How does a small protein grip a surface where greasy side chains lie among charges of both signs? Covering the hydrophobic parts can mean stripping water from their polar neighbours, which then need new partners. That is the problem posed by this site on a PhoH-like protein from Micrococcales.

Here is the target: MPDRPDLASDHADARATEVPLRTSAVRVFGPADRHLRRLEQQWPALRFVVDRERVRVTGPAEQRAAAAELIAMLDREAATEPVTATVVDRALRAMAEPALGGVIVGAGTRAVRPKTPGQRRYVDAIDESVITFGLGPAGTGKTYLAMAKAVQALQAGEVDRIVLTRPAVEAGERLGFLPGGLAEKIDPYLRPLHDALAEMMSPETVEQLTRLGVIEVAPLAYMRGRTLNSAFIILDEAQNTTPEQMKMFLTRLGFGSRMVVTGDASQVDLPGHRSGLADAVQVLADVADIALIRLTSDDVVRHGLVSAIIEAYDARDARRDDAAGAEDTIPRGGADDRPGRRREEWTA

And here is our starting design, an 88-residue minibinder: MKVTVRQSDGKWSFNFQLDDPKVPEVLVMAFPNLQDKGKLRIVAFGPHKGDKPRVKSVDYPEDDVPIDEETLRKLSLELVRELVAANR

Predicted complex (target, then binder):
Amino acid sequence: MPDRPDLASDHADARATEVPLRTSAVRVFGPADRHLRRLEQQWPALRFVVDRERVRVTGPAEQRAAAAELIAMLDREAATEPVTATVVDRALRAMAEPALGGVIVGAGTRAVRPKTPGQRRYVDAIDESVITFGLGPAGTGKTYLAMAKAVQALQAGEVDRIVLTRPAVEAGERLGFLPGGLAEKIDPYLRPLHDALAEMMSPETVEQLTRLGVIEVAPLAYMRGRTLNSAFIILDEAQNTTPEQMKMFLTRLGFGSRMVVTGDASQVDLPGHRSGLADAVQVLADVADIALIRLTSDDVVRHGLVSAIIEAYDARDARRDDAAGAEDTIPRGGADDRPGRRREEWTA
Amino acid sequence: MKVTVRQSDGKWSFNFQLDDPKVPEVLVMAFPNLQDKGKLRIVAFGPHKGDKPRVKSVDYPEDDVPIDEETLRKLSLELVRELVAANR
């Protein structure tokens, strides 16, 4: 029951939080305090006293802090767009969600979980679709989260094996240079995938499961001619595939299996080659049971210094490109769609 | 028959080395089922025969199973025997 600053909330005010409004109570709470009643419904133990330019919240400390944060969020929205019931409901759901999603695998400090809304959408898509493309720059967790989902599915008995693969055509390697035949050694180019699994399951467990054929980490060429049933299948570094390799991979899908394709579609193709990832995204855009999830620099969870370092190098490179492009010879655009913060790249 | 046991972070694994030439090794993992709270999942993995998997699993209500090495070893061995029998 909002009222003028005749605050009869009296002796309980020692447990109060005040939220200043940059806009106004009418803009934040809507006509006839419609949104205020919704907040009172959400937090029955709180009392709200609304002034034209601030809100006083009394009640239990944790609930006071949550309500204050919500009100500040709605105030920021009110500065640019009307606060609707849909906006309020979405904000309330976001605040009720603990940690953007549950633990996928692990416990305590080793627990793997989505840490951004984009990562949550990606993990949810893997649950809901037969094939998921995780598209984004380095550091967004696209491959790491896919591996966590594979381990989860294996431990849940939803699949009988994990197949991790990548093209062999990077850093001077070519198709056809792949080691033949021997399963007991991990190709050095596949080692990072194996090491990520070992963090999730222990090195000894991964070794045992590999020996049993439950985990396979192999070059993309080894998939040719196979049908992979009851498997969680991950293609990493998919920007380094040709369209023919991508089609070959996708057609390995068997009964009871799930695929995740990860890569950075913004990568420049090698001269004379077309990216199989970019091609597949265009070809498969409207196919049912295939999800295309874009992750951005907003989904990068890094040490702040690393982000600053990458941004500094991107700014230096943008100035050099602009200087070269200013000669009216190359329509490069410089740093336009590659803002340093959104274009930070490296993969863990 | 030799059994190697490992335990970490509330998860157990049991590696069974068997005298069966068709199924010489089975790895069993036991862990809380994160997708079905209150259940313990036990999963046994045997050697794949080509692309044919050898996997068996069972869920137990946690209230029905003391979470200790002796109990889990017994339950794991039962599952191993089922896996071996199903693959003969």

Every structure and binding outcome we discuss comes from computation rather than experiment. Each trial makes one mutation in the incumbent, the best design so far.

## Trial 1: F31L

Here is the prediction for F31L, on the binder's third strand: binding is about flat. Phe31 rests against the target's Gln155, and leucine keeps that contact, so the aromatic ring seems dispensable in this pose. The binder's His48 also gains a hydrogen bond to the backbone of target Asp160, with no evident benefit. We keep phenylalanine.

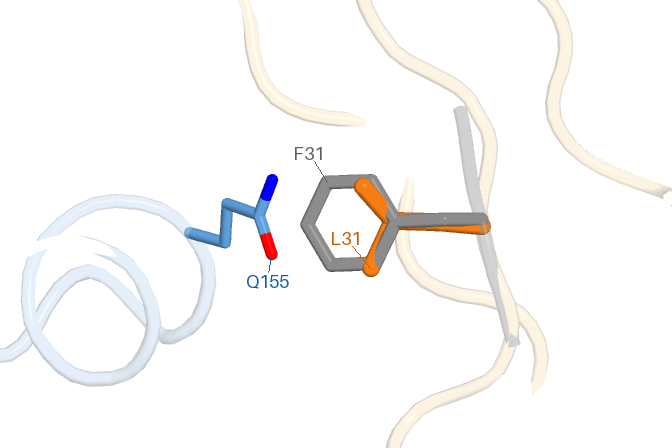
F31L beside Gln155, with the old side chain in gray, the new one in orange and target residues in blue. Each close-up shows one of several predicted models, with close polar atoms joined by dashes; the description keeps to bonds found in a majority of the models.

## Trial 2: R41V

With R41V, on the fourth strand, the predicted affinity falls sharply. Arg41 lies against the target's Ala156 and hydrogen-bonds to its backbone, whereas the valine variant has no reliable placement on the target. A short, nonpolar side chain offers neither the reach nor the hydrogen-bond donors of arginine, which may explain the loss. Arginine stays.

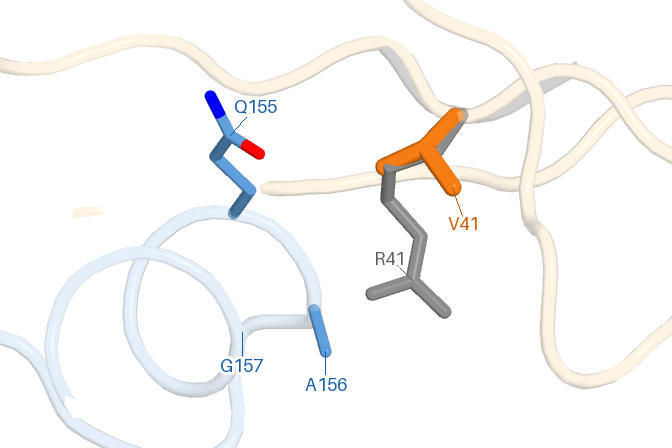
R41V laid onto the earlier design's pose, with the target's Gln155, Ala156 and Gly157.

## Trial 3: L34I

For L34I, in a binder loop, the computed affinity shows no real departure from the incumbent. Both side chains merely graze the target's Val103, Ile104 and Val105. With so little contact, moving a methyl branch probably matters little, and we retain leucine.

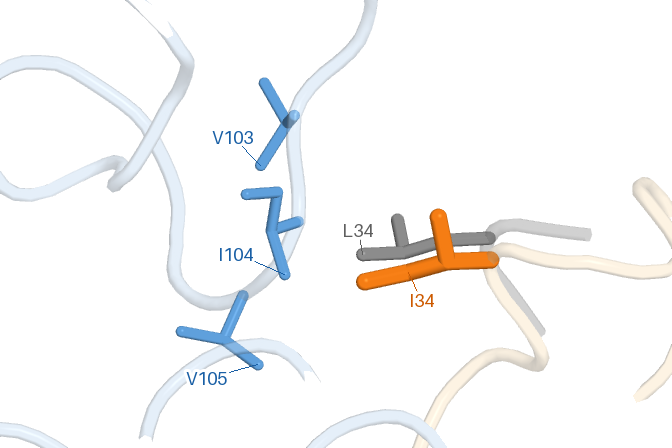
L34I near the target's Val103, Ile104 and Val105.

## Trial 4: L27D

Next to the incumbent, the L27D variant is predicted to bind far worse. Leu27, on the third strand, sits against the target's helical Gln208 and Leu209. With aspartate, no convincing complex emerges. The likely cost is twofold: hydrophobic contact disappears, and a carboxylate would have to shed water beside a leucine. The mutation is dropped.

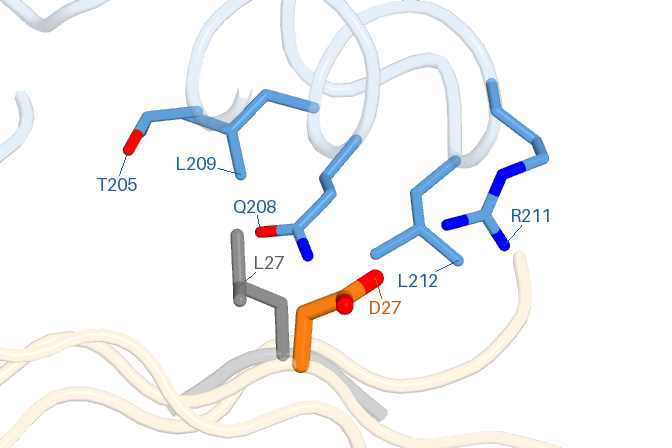
L27D with the target's Thr205, Gln208, Leu209, Arg211 and Leu212.

## Trial 5: P53Q

The call for P53Q, in a loop, is that predicted binding is up. Pro53 leans on the target's Asp160, while glutamine only brushes it, and the whole binder shifts. Its Met29 now meets target Thr205, and its Leu34 settles against Val103 and Val105. In exchange, the binder gives up Arg41's hydrogen bond to Ala156, His48's contact with Val214 and Asp51's salt bridge to Arg161.

Local contacts do not explain the gain. Perhaps removing proline's rigid ring lets the loop seat differently, provided the replacement suits its surroundings. This variant becomes the incumbent.

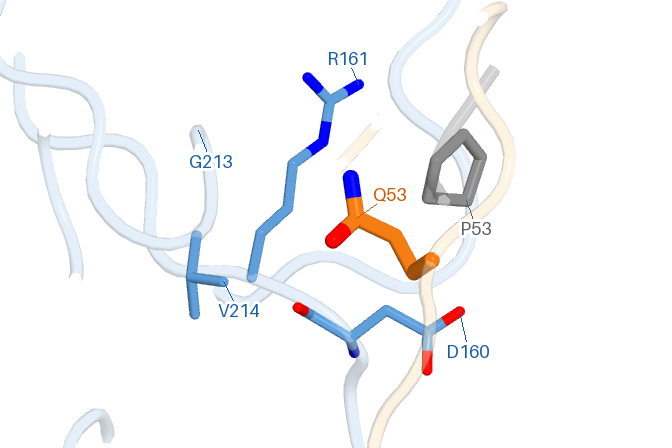
P53Q among the target's Asp160, Arg161, Gly213 and Val214.

## Trial 6: N15F

With N15F, on the second strand, the modelled affinity falls. Asn15 hardly reaches the target's Gln208 and Arg211, and phenylalanine presses against both. But three other interactions go: binder Glu25 with target Leu212, binder Gln35 with Gln152, and the hydrogen bond from binder Ser57 to the Gln155 backbone. The ring may make its own contacts at its neighbours' expense. We keep asparagine.

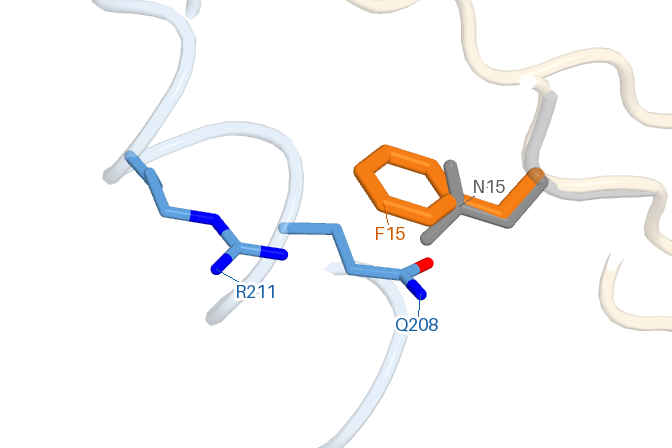
N15F beside the target's Gln208 and Arg211.

## Trial 7: F31L

For F31L, now made in the Gln53 background, the prediction is a decline from the incumbent. Phenylalanine still rests on the target's Gln155, but leucine now scarcely reaches it, and binder Ser57 loses its hydrogen bond to that residue's backbone. The shifted pose apparently needs the larger side chain, so a mutation that is neutral in one setting can cost something in another. Phe31 remains.

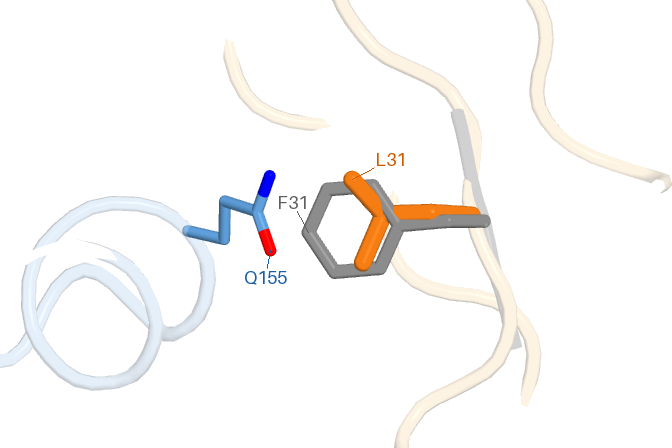
F31L beside the target's Gln155, with the old binder laid onto the new pose.

## Trial 8: K37Q

The K37Q variant is expected to bind about as well as the incumbent. Neither lysine nor glutamine makes a lasting target contact from this loop, so removing the charge presumably leaves the interface undisturbed. The incumbent stands.

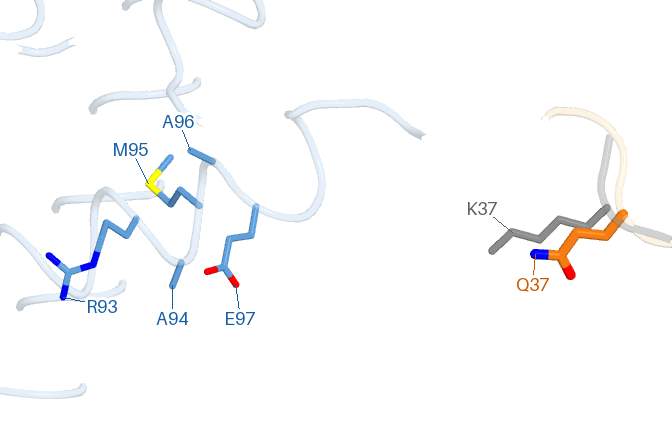
K37Q shown with the target's stretch from Arg93 to Glu97.

## Trial 9: F45L

Here is the prediction for F45L, on the fourth strand: binding is far down. Phe45 spans a hydrophobic patch formed by the target's Leu154, Leu209 and Val214. With leucine, the binder's position becomes uncertain. Being greasy is apparently not enough, and it may take a broad ring to bridge these separate pieces of the target chain. We keep Phe45.

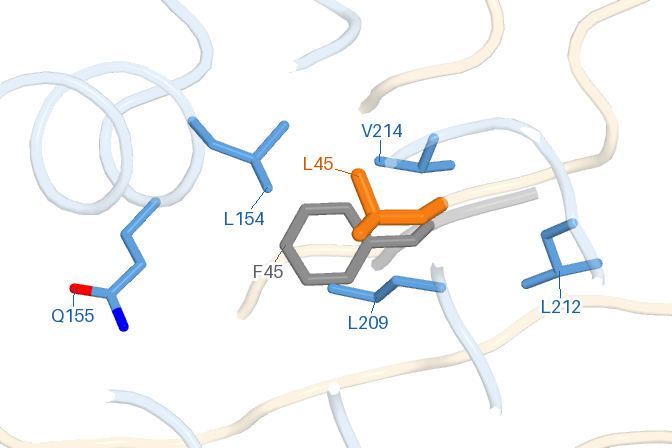
F45L with the target's Leu154, Gln155, Leu209, Leu212 and Val214.

## Trial 10: Q53E

With Q53E, the predicted affinity drops steeply. Gln53 lies just at the edge of the target's Asp160, and the glutamate variant yields no trustworthy docking arrangement. The two side chains have nearly the same shape, which points to chemistry: glutamate brings a negative charge near an aspartate and lacks the amide's hydrogen-bond donor. Proline and glutamine both avoid that repulsion. Glutamine stays.

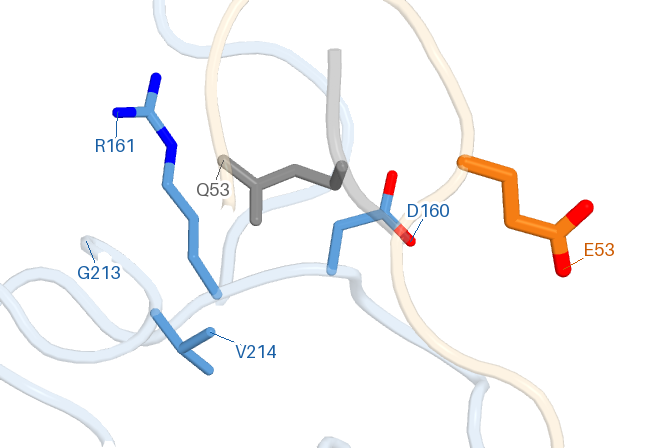
Q53E laid onto the earlier design's pose, with the target's Asp160, Arg161, Gly213 and Val214.

## Trial 11: V55I

For V55I, on the fifth strand, the computed affinity declines from the incumbent's. Both residues lie against the target's Asp160. The binder gains a salt bridge from its Asp9 to Arg110, but its Gln35 and Ser57 lose hydrogen bonds to the backbones of Ile104 and Gln155, respectively. The extra carbon may nudge the binder out of place, though the local contact gives no clear reason. We retain valine.

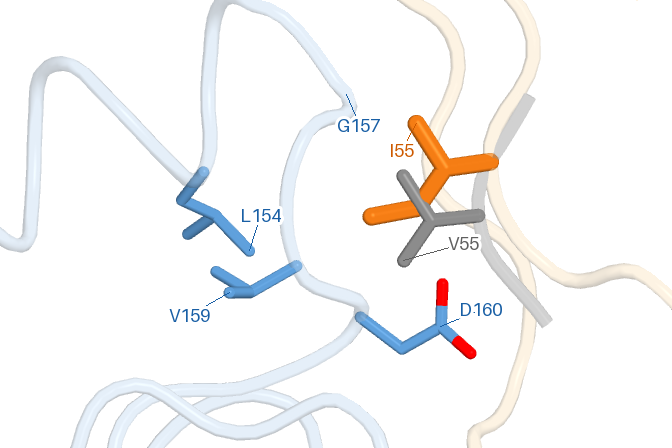
V55I near the target's Leu154, Gly157, Val159 and Asp160.

## Trial 12: V43R

Compared with the incumbent, the V43R variant is predicted to bind far better. Val43, on the fourth strand, simply touches the target's Gln155. Arginine reaches along Gly157, hydrogen-bonds to the backbones of Leu154 and Val159, and forms a salt bridge with Asp160. Here a target helix gives way to a loop, and such places often expose carbonyl oxygens. A guanidinium group can serve those and the nearby acid together, a plausible source of the gain.

The pose shifts too. The binder's Arg41 regains its hydrogen bond to Ala156, its Asp9 pairs with Arg110, and its Asn15 meets Gln208. Its Leu34 leaves Val103 and Val105, and its Gln35 loses a hydrogen bond to the Val103 backbone. We carry V43R forward alongside P53Q.

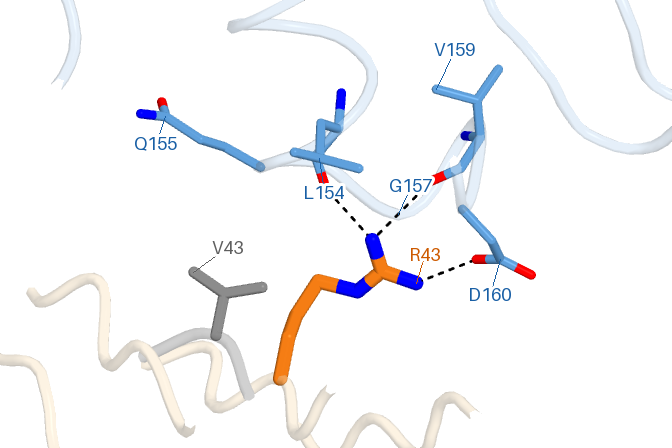
V43R among the target's Leu154, Gln155, Gly157, Val159 and Asp160.

## Trial 13: M29R

The call for M29R, on the third strand, is that predicted binding is sharply down. Met29 nestles against the target's Met201 and Thr205, while the arginine variant finds no dependable binding position. Unlike position 43, this spot probably offers a charge too little compensation for leaving water. Methionine stays.

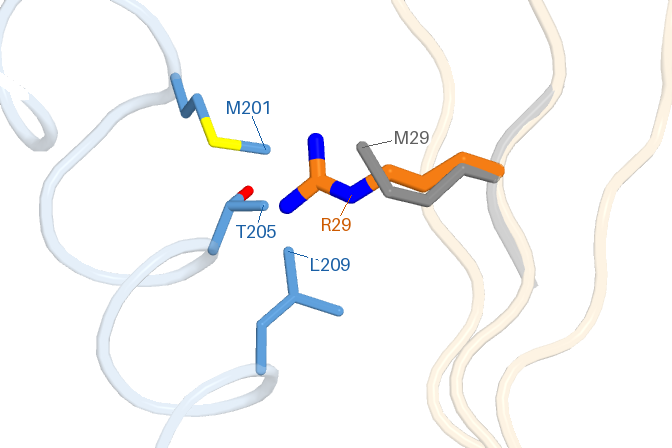
M29R laid onto the earlier design's pose, with the target's Met201, Thr205 and Leu209.

## Trial 14: H48R

With H48R, in a loop, the modelled affinity rises. His48 hydrogen-bonds to the backbone of the target's Asp160 and contacts Arg161, Gly213 and Val214. Arginine gives up Asp160 and Val214 but adds a salt bridge to Glu216 and a hydrogen bond to the Gly213 backbone. A backbone-to-backbone bond with Leu212 survives. The new interactions seem to outweigh having the target's positive Arg161 and Arg226 close by.

Elsewhere, binder Met29 gains contact with Leu209, and binder Asp51 comes near the like-charged Glu216. Gln53 leaves Asp160 and trades a hydrogen bond to the target's Asn229 backbone for one to that of Leu212. H48R joins the incumbent.

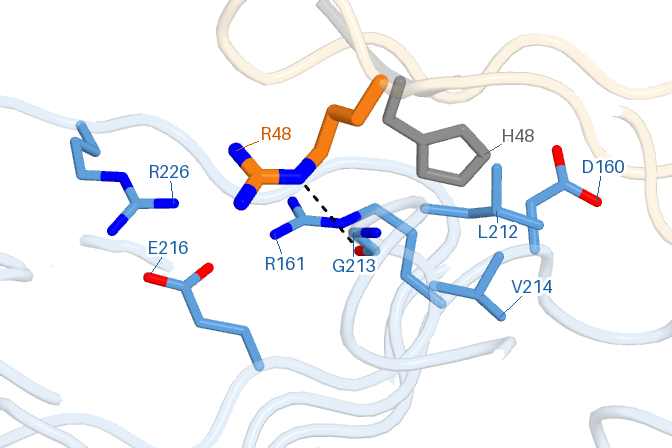
H48R with the target's Asp160, Arg161, Leu212, Gly213, Val214, Glu216 and Arg226.

## Trial 15: E25R

For E25R, on the third strand, the expected affinity declines from the incumbent's. Glu25 forms a salt bridge with the target's Arg211 and rests on Leu212. Arginine touches both, but turning an attraction into a repulsion probably accounts for the loss. We keep glutamate.

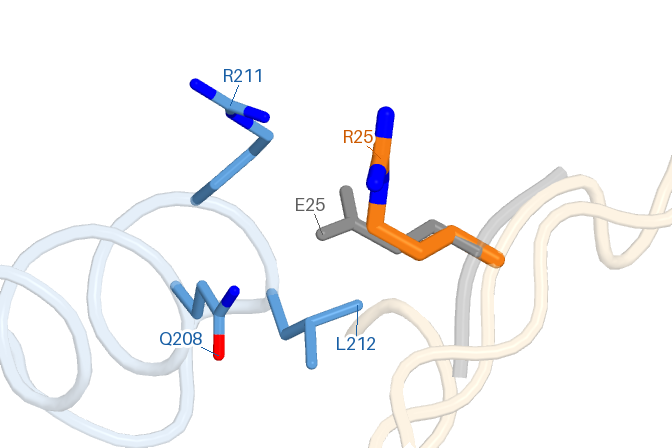
E25R beside the target's Gln208, Arg211 and Leu212.

## What this target wants

The best design carries P53Q, V43R and H48R. Its interface is modelled with confidence, and it is predicted to bind far better than the starting design.

Its sequence is: MKVTVRQSDGKWSFNFQLDDPKVPEVLVMAFPNLQDKGKLRIRAFGPRKGDKQRVKSVDYPEDDVPIDEETLRKLSLELVRELVAANR

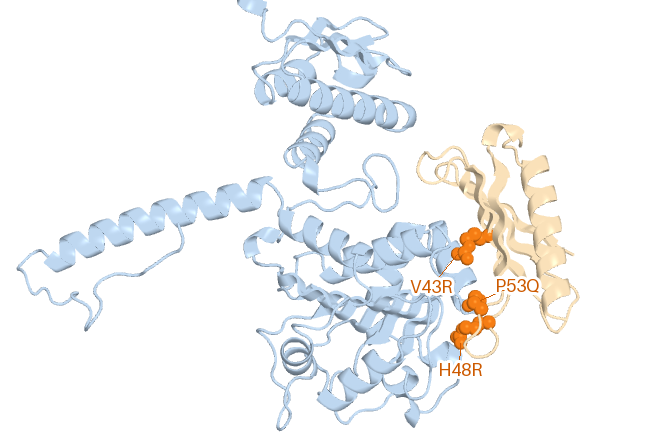
The final complex, with the target in pale blue, the binder in pale orange and the side chains that differ from the start as orange spheres.

The predictions favor a hydrophobic centre on the binder: the ring of Phe45 over the target's Leu154 and Val214, with Leu27 and Met29 against Leu209. Beside it, they prefer Phe31 to leucine against Gln155, and compact Val55 to isoleucine against Asp160.

Around that centre, they favor polar side chains with specific partners. The binder's Arg41, Arg43 and Arg48 all reach target backbone, and the latter two also pair with Asp160 and Glu216, respectively. Neutral Gln53 bonds to the backbones of Leu212 and Val214, while acidic Glu25 answers Arg211. Asp51 pairs with Arg161 and Arg226, though no trial tests it.

They disfavor a charge at binder position 27 or 29, an acid at 53, a base at 25, a bulky ring at 15 and smaller side chains at 41 or 45. In these models, a charge earns its place where the target offers it a partner.